# Design review: a minibinder for a Microcystis sigma-70 region 2 protein

The starting design is a helical minibinder of 91 residues that rests mainly on its second and fifth helices. Its target is an RNA polymerase sigma-70 region 2 domain-containing protein from Microcystis, and the sequence used may be just one domain of it.

Target sequence: MLLSLNKTQNNSRQKHQSVTAEANLLKQLSLGEQKAFWSLWLSHQEYLYCRCINWMGGNRKDAEEALSRATIKAWEKLPIHAEKITNPQAWLTRMTHNVCVDIHREN

Starting design: MKSKKEIKEIIEFLKKEGIKPLFKEGKSDFSPEEKKVFKEVKSFIKENGSPEKLEKLIEKIKESGKASLPVIILLKALAYYLKKNLKKLEQ

A model of the two together, with the target as the first chain:
């Protein structure tokens, strides 16, 4: 009884909060509610900025450029893909990395 | 790539609502200084200001320390978007 309740409470609450929060935002995006984009994007932006700094060799100006371009790309692409995204952070990270790669090819 | 119609709709939204509603669902604690930045940018867009002047405004705001990184990145994204689509904004 106690072990079952404890396991259920911890996993269900943690999973429910995480899945519900981001899953609701992704559902809103898939339905065309573009305002949900900013809630989702801003929750990942600091992490993505740190990843951009690393990928751009520590150059903060290049990381800002990369993240600014990634903002536009995510704004355009997230609604199209939202229903099938199961890991938003991984998806956004891959998309942002591709932006950094594109910038390197331009330079 | 956005069509001319989509670009016009985005610009009309920004002229009417500014950039503040884009943050409404995610960040609710904008500083008084950031709110002034939003109004300043909205006026700039309504006046059909050049993307180059917007870039200079963004750098001034960034150097002042009055806006958070998320606001600066959004403004830079806006300037980038407008710079690439400026001719479509000319009527």
């Amino acid at each position: 009884m106690l072990l079952s309740l404890n396991k259920t409470q911890n996993n269900s609450r943690q999973k429910h909060q995480s899945v519900t929060a981001e899953a609701n935002l992704l559902k809103q995006l898939s339905l065309g509610e573009q305002k949900a984009f900013w809630s989702l994007w801003l929750s990942h932006q600091e992490y993505l900025y740190c990843r951009c700094i690393n990928w751009m060799g520590g150059n903060r100006k290049d990381a800002e450029e990369a993240l600014s371009r990634a903002t536009i790309k995510a704004w355009e692409k997230l609604p199209i893909h939202a229903e099938k995204i199961t890991n938003p952070q991984a998806w956004l990270t891959r998309m942002t990395h591709n932006v950094c790669v594109d910038i390197h090819r331009e330079n | 790539m956005k069509s001319k119609k989509e670009i016009k709709e985005i610009i009309e939204f920004l002229k009417k609502e500014g950039i503040k509603p884009l943050f409404k669902e995610g960040k609710s604690d904008f500083s008084p200084e950031e709110k002034k930045v939003f109004k300043e940018v909205k006026s700039f867009i309504k006046e059909n200001g050049s993307p180059e002047k917007l870039e200079k405004l963004i750098e001034k705001i960034k150097e002042s320390g009055k806006a958070s990184l998320p606001v600066i990145i959004l403004l830079k994204a806006l300037a980038y978007y407008l710079k690439k689509n400026l001719k479509k904004l000319e009527q």

On binder helix 2, Leu22, Phe23 and Glu25 lie against target Trp38, Leu42 and Lys35 respectively, and Glu25 and Gly26 make backbone hydrogen bonds to target Ser39. On helix 5, Leu69 meets target Tyr49, Ile73 sits among Gln45, Glu64 and Leu67, and Leu74 touches Trp38. Further along, Ala77 fits against target Ser68, Thr71 and Ile72, while Tyr80 and Tyr81 reach target Arg69 and Ile72. Binder Lys62, on helix 4, and Lys76 both form salt bridges with target Glu64.

All structures and outcomes here are computed predictions, with no measured affinities behind them. Each round modifies the best design so far, called the reference, and is judged against it.

## The surface around target Trp38 and Leu42

Round 1 makes P70Y + L74R + A77T, and the modelled interface deteriorates. On helix 5, Tyr70 rests on target Leu42 and Gln45, which the proline only grazes, and Arg74 retains the contact with target Trp38. Thr77 keeps target Thr71 and Ile72 but loses Ser68, the binder shifts, and its Phe23 leaves Leu42. Extra bulk or a charge in a nonpolar patch could be responsible, but the replacements are not separated.

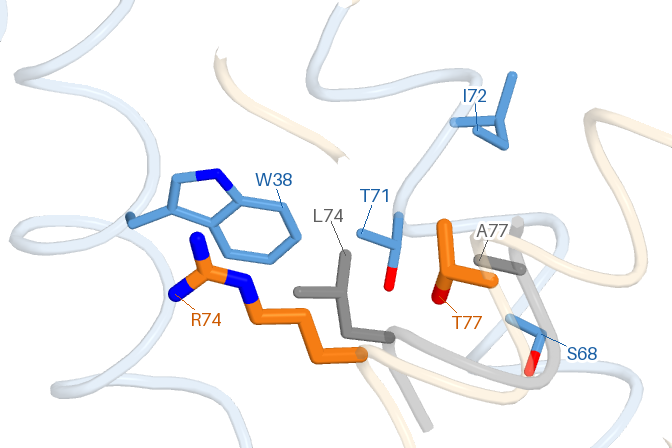
A77T and L74R near target Trp38, Ser68, Thr71 and Ile72, with old side chains in gray, new ones in orange and target residues in blue. Only one of the repeated predictions is pictured each time, with dashes for its possible hydrogen bonds; the text goes by what most predictions agree on, which may be fewer bonds.

With F23L + I73L + L74E in round 2, predicted binding is far weaker. The original residues cover target Leu42, the Gln45/Glu64/Leu67 patch and Trp38, but the variant cannot be placed reliably, so its contacts are unknown. One plausible cause is the cost of stripping water from a glutamate beside Trp38, although either new leucine may contribute.

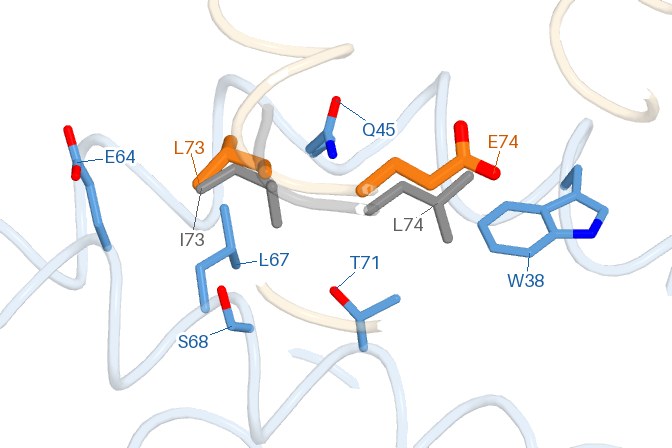
I73L and L74E with target Trp38, Gln45, Glu64 and Leu67.

Round 3 introduces G26I + K84R and scores above the starting design, becoming the reference. Ile26 trades the glycine's backbone hydrogen bond to target Ser39 for packing against Trp38. On helix 5, Arg84 forms a salt bridge with target Glu76, where the lysine has no lasting partner. The binder also shifts, taking its Phe23 off target Leu42 and bringing its Glu59 near the like-charged target Glu64. The new contacts appear to outweigh these costs.

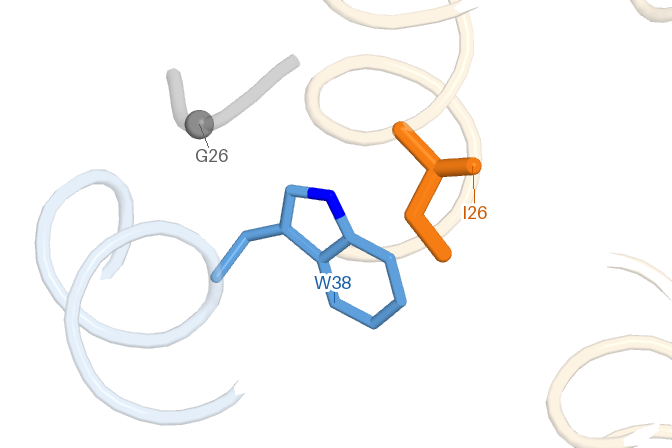
G26I beside target Trp38, with the old binder superimposed on the new pose.

## Helix 5, from target Tyr49 to Glu76

Computed binding goes up with L69F in round 4, and the replacement is kept. Leucine reaches only target Tyr49, whereas phenylalanine also lies against Glu64 and Leu67. The neighbouring binder Pro70 now settles onto target Trp38 and Leu42. The broad ring seems to fill space that leucine leaves open.

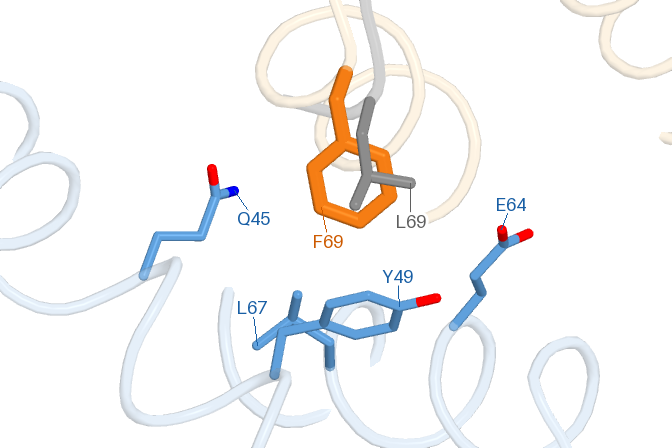
L69F among target Gln45, Tyr49, Glu64 and Leu67.

Round 5, K62Y + P70E + L74Y, scores below the reference. Tyr62 exchanges the salt bridge with target Glu64 for a hydrogen bond and packing. Glu70 only skims target Leu42 and Gln45, while proline sits against both and against Trp38. Tyr74 still meets Trp38, but binder Leu22 loses target Phe37 and Trp75, its partners in the current reference. The lost charge pair and the looser fit at position 70 are both reasonable suspects.

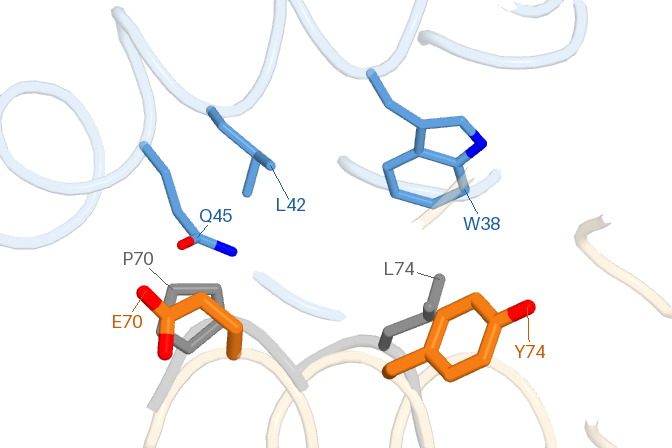
P70E and L74Y with target Trp38, Leu42 and Gln45.

In round 6, R84F makes predicted binding weaker. The salt bridge to target Glu76 disappears, and the phenylalanine finds no stable partner. Other contacts rearrange: binder Ile19 gains target Ile72, for example, while binder Ala77 and Tyr80 lose Thr71 and Ile72 respectively. Since lysine also fails to hold a contact here in the starting design, the site probably suits arginine's combination of charge and reach.

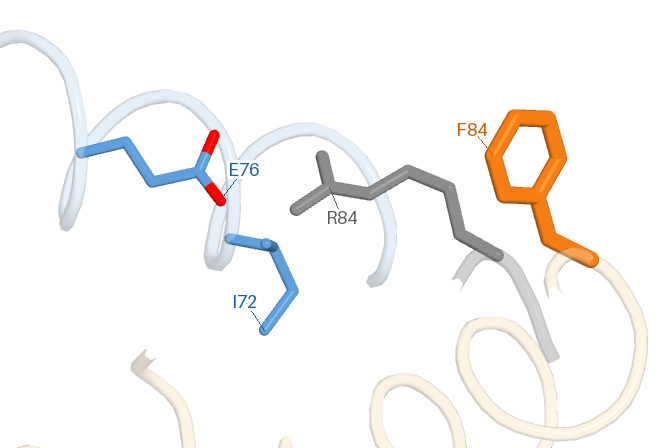
R84F near target Ile72 and Glu76.

Round 7 combines L22I + F69L + L89A, and computed binding goes down. Leu69 falls back to target Tyr49 alone, and binder Pro70 loses Trp38 and Leu42, undoing the gains of round 4. Ile22 keeps target Trp75 but swaps Phe37 for Trp38, and position 89 has no regular contact in either form. The reversal at 69 likely explains part of the decline, though the other replacements may add to it.

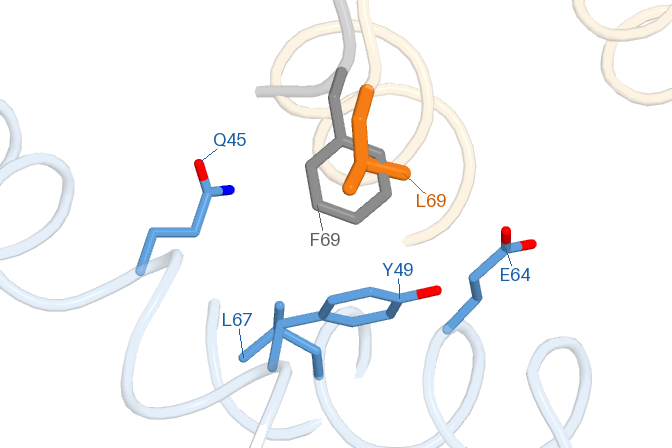
F69L among target Gln45, Tyr49, Glu64 and Leu67.

## Helix 2 against target Gln34, Trp38 and Trp75

I26M, in round 8, leaves predicted binding about the same, so Ile26 stays. Methionine lies on target Trp38 just as isoleucine does, while binder Phe69 trades target Glu64 for Gln45. Either hydrophobic side chain appears able to cover this part of the indole ring.

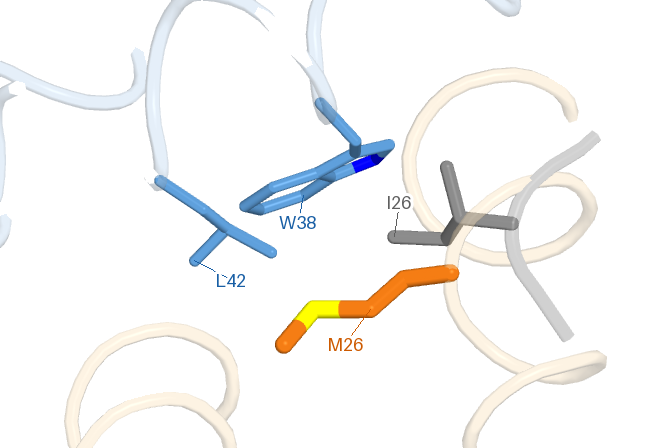
I26M beside target Trp38 and Leu42.

Round 9 tries E25Y, which scores roughly level with the reference and is not kept. Tyrosine retains the contact with target Lys35 and adds Gln34, and binder Pro21 gains target Trp75. The added contacts bring no clear benefit, perhaps because those at position 25 involve flexible polar side chains.

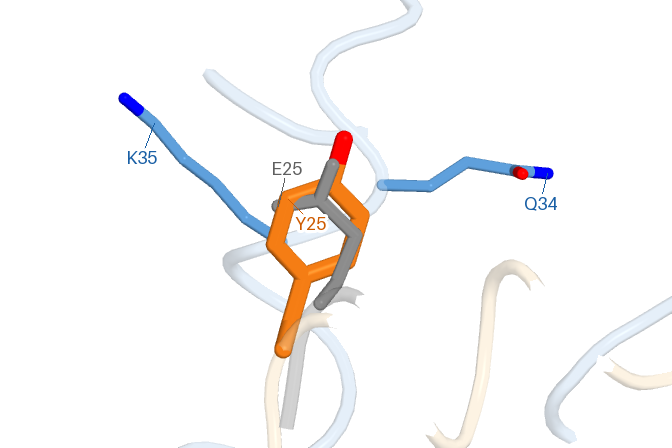
E25Y with target Gln34 and Lys35.

Computed binding is also essentially unchanged by E25Q in round 10, and Glu25 remains. Glutamine lies against target Gln34 and Lys35 and hydrogen bonds to the Lys35 backbone. Acidic, aromatic and amide side chains fare alike, suggesting that the negative charge at position 25 matters little in this reference.

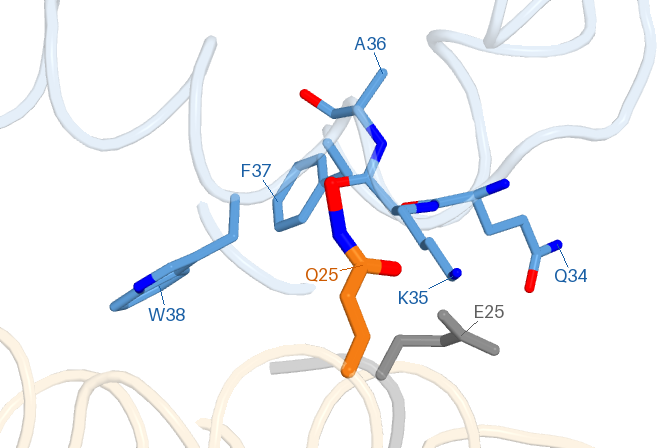
E25Q alongside the target stretch from Gln34 to Trp38.

Round 11 makes G18N + I19L + P21K, and the modelled interface improves, so all three enter the reference. Asn18 and Leu19 both rest on target Trp75, which their predecessors only brush. Lys21 reaches target Gln34, where proline has no consistent contact. Binder Leu22 also gains Gln34, Glu25 hydrogen bonds to the Gln34 backbone, and Asp29 forms a salt bridge with target Lys35. Glycine and proline both tend to destabilize helices, so removing them may help helix 2 seat along its length. No single replacement can take the credit.

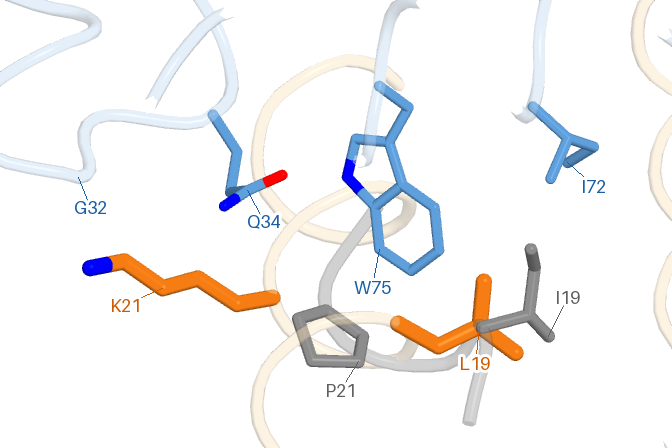
I19L and P21K with target Gly32, Gln34, Ile72 and Trp75.

## The loop after helix 2

With F30Y in round 12, the design scores below the reference. The phenylalanine's marginal contact with target Trp38 is gone in the tyrosine variant. Binder Leu22 also loses target Phe37, and Glu25 loses both its packing and its hydrogen bond at target Gln34. The added hydroxyl may reposition the loop enough to disturb the adjoining helix.

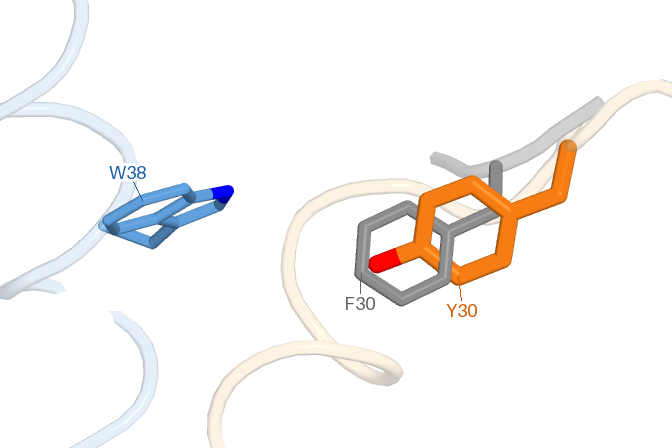
F30Y near target Trp38.

Round 13 tests S31P, and predicted binding is weaker. Neither residue holds a contact with the target, so the effect is presumably indirect, perhaps through proline's restricted backbone. Binder Leu19 leaves target Trp75, Leu22 leaves Gln34, and Glu25 loses its hydrogen bond to Gln34. New contacts, including binder Phe30 on target Trp38, do not compensate.

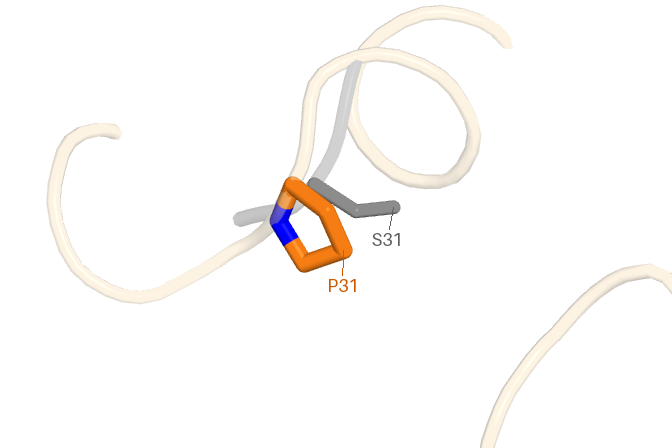
S31P, with no target residue close enough to be drawn.

## The packing faces of helices 2 and 5

The modelled interface deteriorates with L22I + K35L in round 14. Leu22 spans target Gln34, Phe37 and Trp75, whereas Ile22 touches only Trp38. The binder shifts, separating its Leu19 from target Trp75 and its Asp29 from target Lys35. The binder's own position 35, on helix 3, has no stable target contact before or after. The contacts point toward position 22, although this pair cannot establish that.

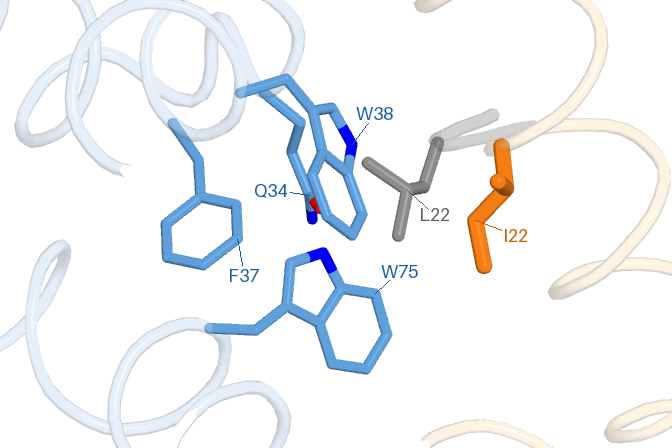
L22I among target Gln34, Phe37, Trp38 and Trp75.

Round 15 makes K21Y + I73N + K76T, and computed binding goes down sharply. Tyr21 lies on target Trp38 instead of Gln34. Asn73 hydrogen bonds to target Gln45 and Thr71 and keeps Leu67, but gives up the packing on Glu64. Thr76 loses the Glu64 salt bridge and only grazes target Ser68. As the pose shifts, binder Leu19 leaves target Trp75, and Leu22 leaves Gln34 and Phe37. The new hydrogen bonds apparently cannot repay the lost packing and charge pairing, though each replacement's share is unknown.

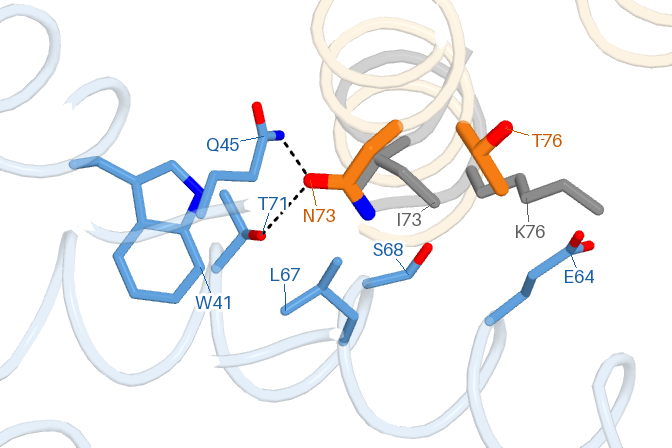
I73N and K76T with target Gln45, Glu64, Leu67, Ser68 and Thr71.

In round 16, L22I alone scores below the reference. Ile22 holds target Trp75 but loses Gln34 and Phe37, and binder Lys21 and Glu25 also let go of Gln34. Every Ile22 variant lacks the Phe37 contact. Leucine and isoleucine are the same size, so shape is the likely cause: branching next to the backbone seems to fit this site less well.

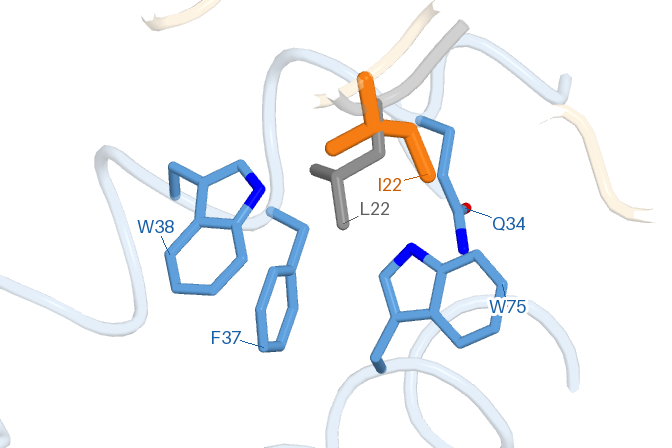
L22I as a single replacement, with target Gln34, Phe37, Trp38 and Trp75.

## The interface as a whole

The best design is the one from round 11, which carries G18N + I19L + P21K + G26I + L69F + K84R. Its predicted binding is far stronger than that of the starting design, and its interface is modelled with confidence.

Final design: MKSKKEIKEIIEFLKKENLKKLFKEIKSDFSPEEKKVFKEVKSFIKENGSPEKLEKLIEKIKESGKASFPVIILLKALAYYLKRNLKKLEQ

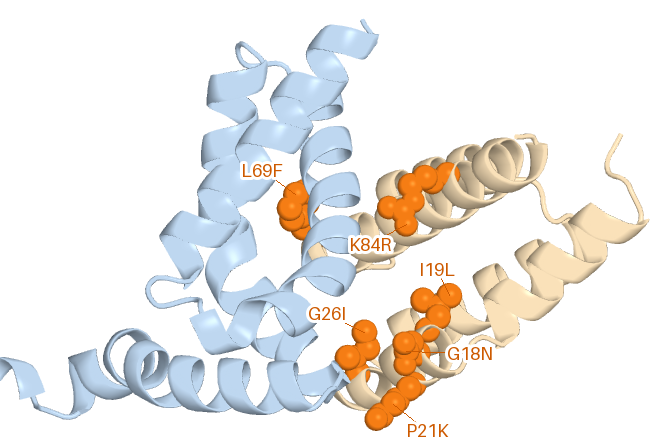
The final complex, with the target in pale blue, the binder in pale orange and side chains that differ from the start as orange spheres.

On binder helix 2, the predictions favor close coverage of the target's aromatic residues. That means leucine at 22 against target Gln34, Phe37 and Trp75, and a hydrophobic residue at 26, either isoleucine or methionine, against Trp38. Asn18, Leu19 and Lys21 are favored as a group facing target Trp75 and Gln34. Position 25 tolerates glutamate, glutamine or tyrosine, at least before that group is added.

On helix 5, the clearest preferences are phenylalanine at 69, for target Tyr49, Glu64 and Leu67, and arginine at 84, for target Glu76. The best model also retains nonpolar Pro70, Ile73, Leu74 and Ala77, along with Lys62 and Lys76 around target Glu64. These are changed only in combinations, so their individual importance is less certain.

The predictions disfavor isoleucine at 22, phenylalanine at 84, and tyrosine at 30 or proline at 31 in the loop. They also disfavor the tested combinations that put charged or polar residues on the nonpolar face of helix 5, some of which remove a salt bridge to target Glu64 as well.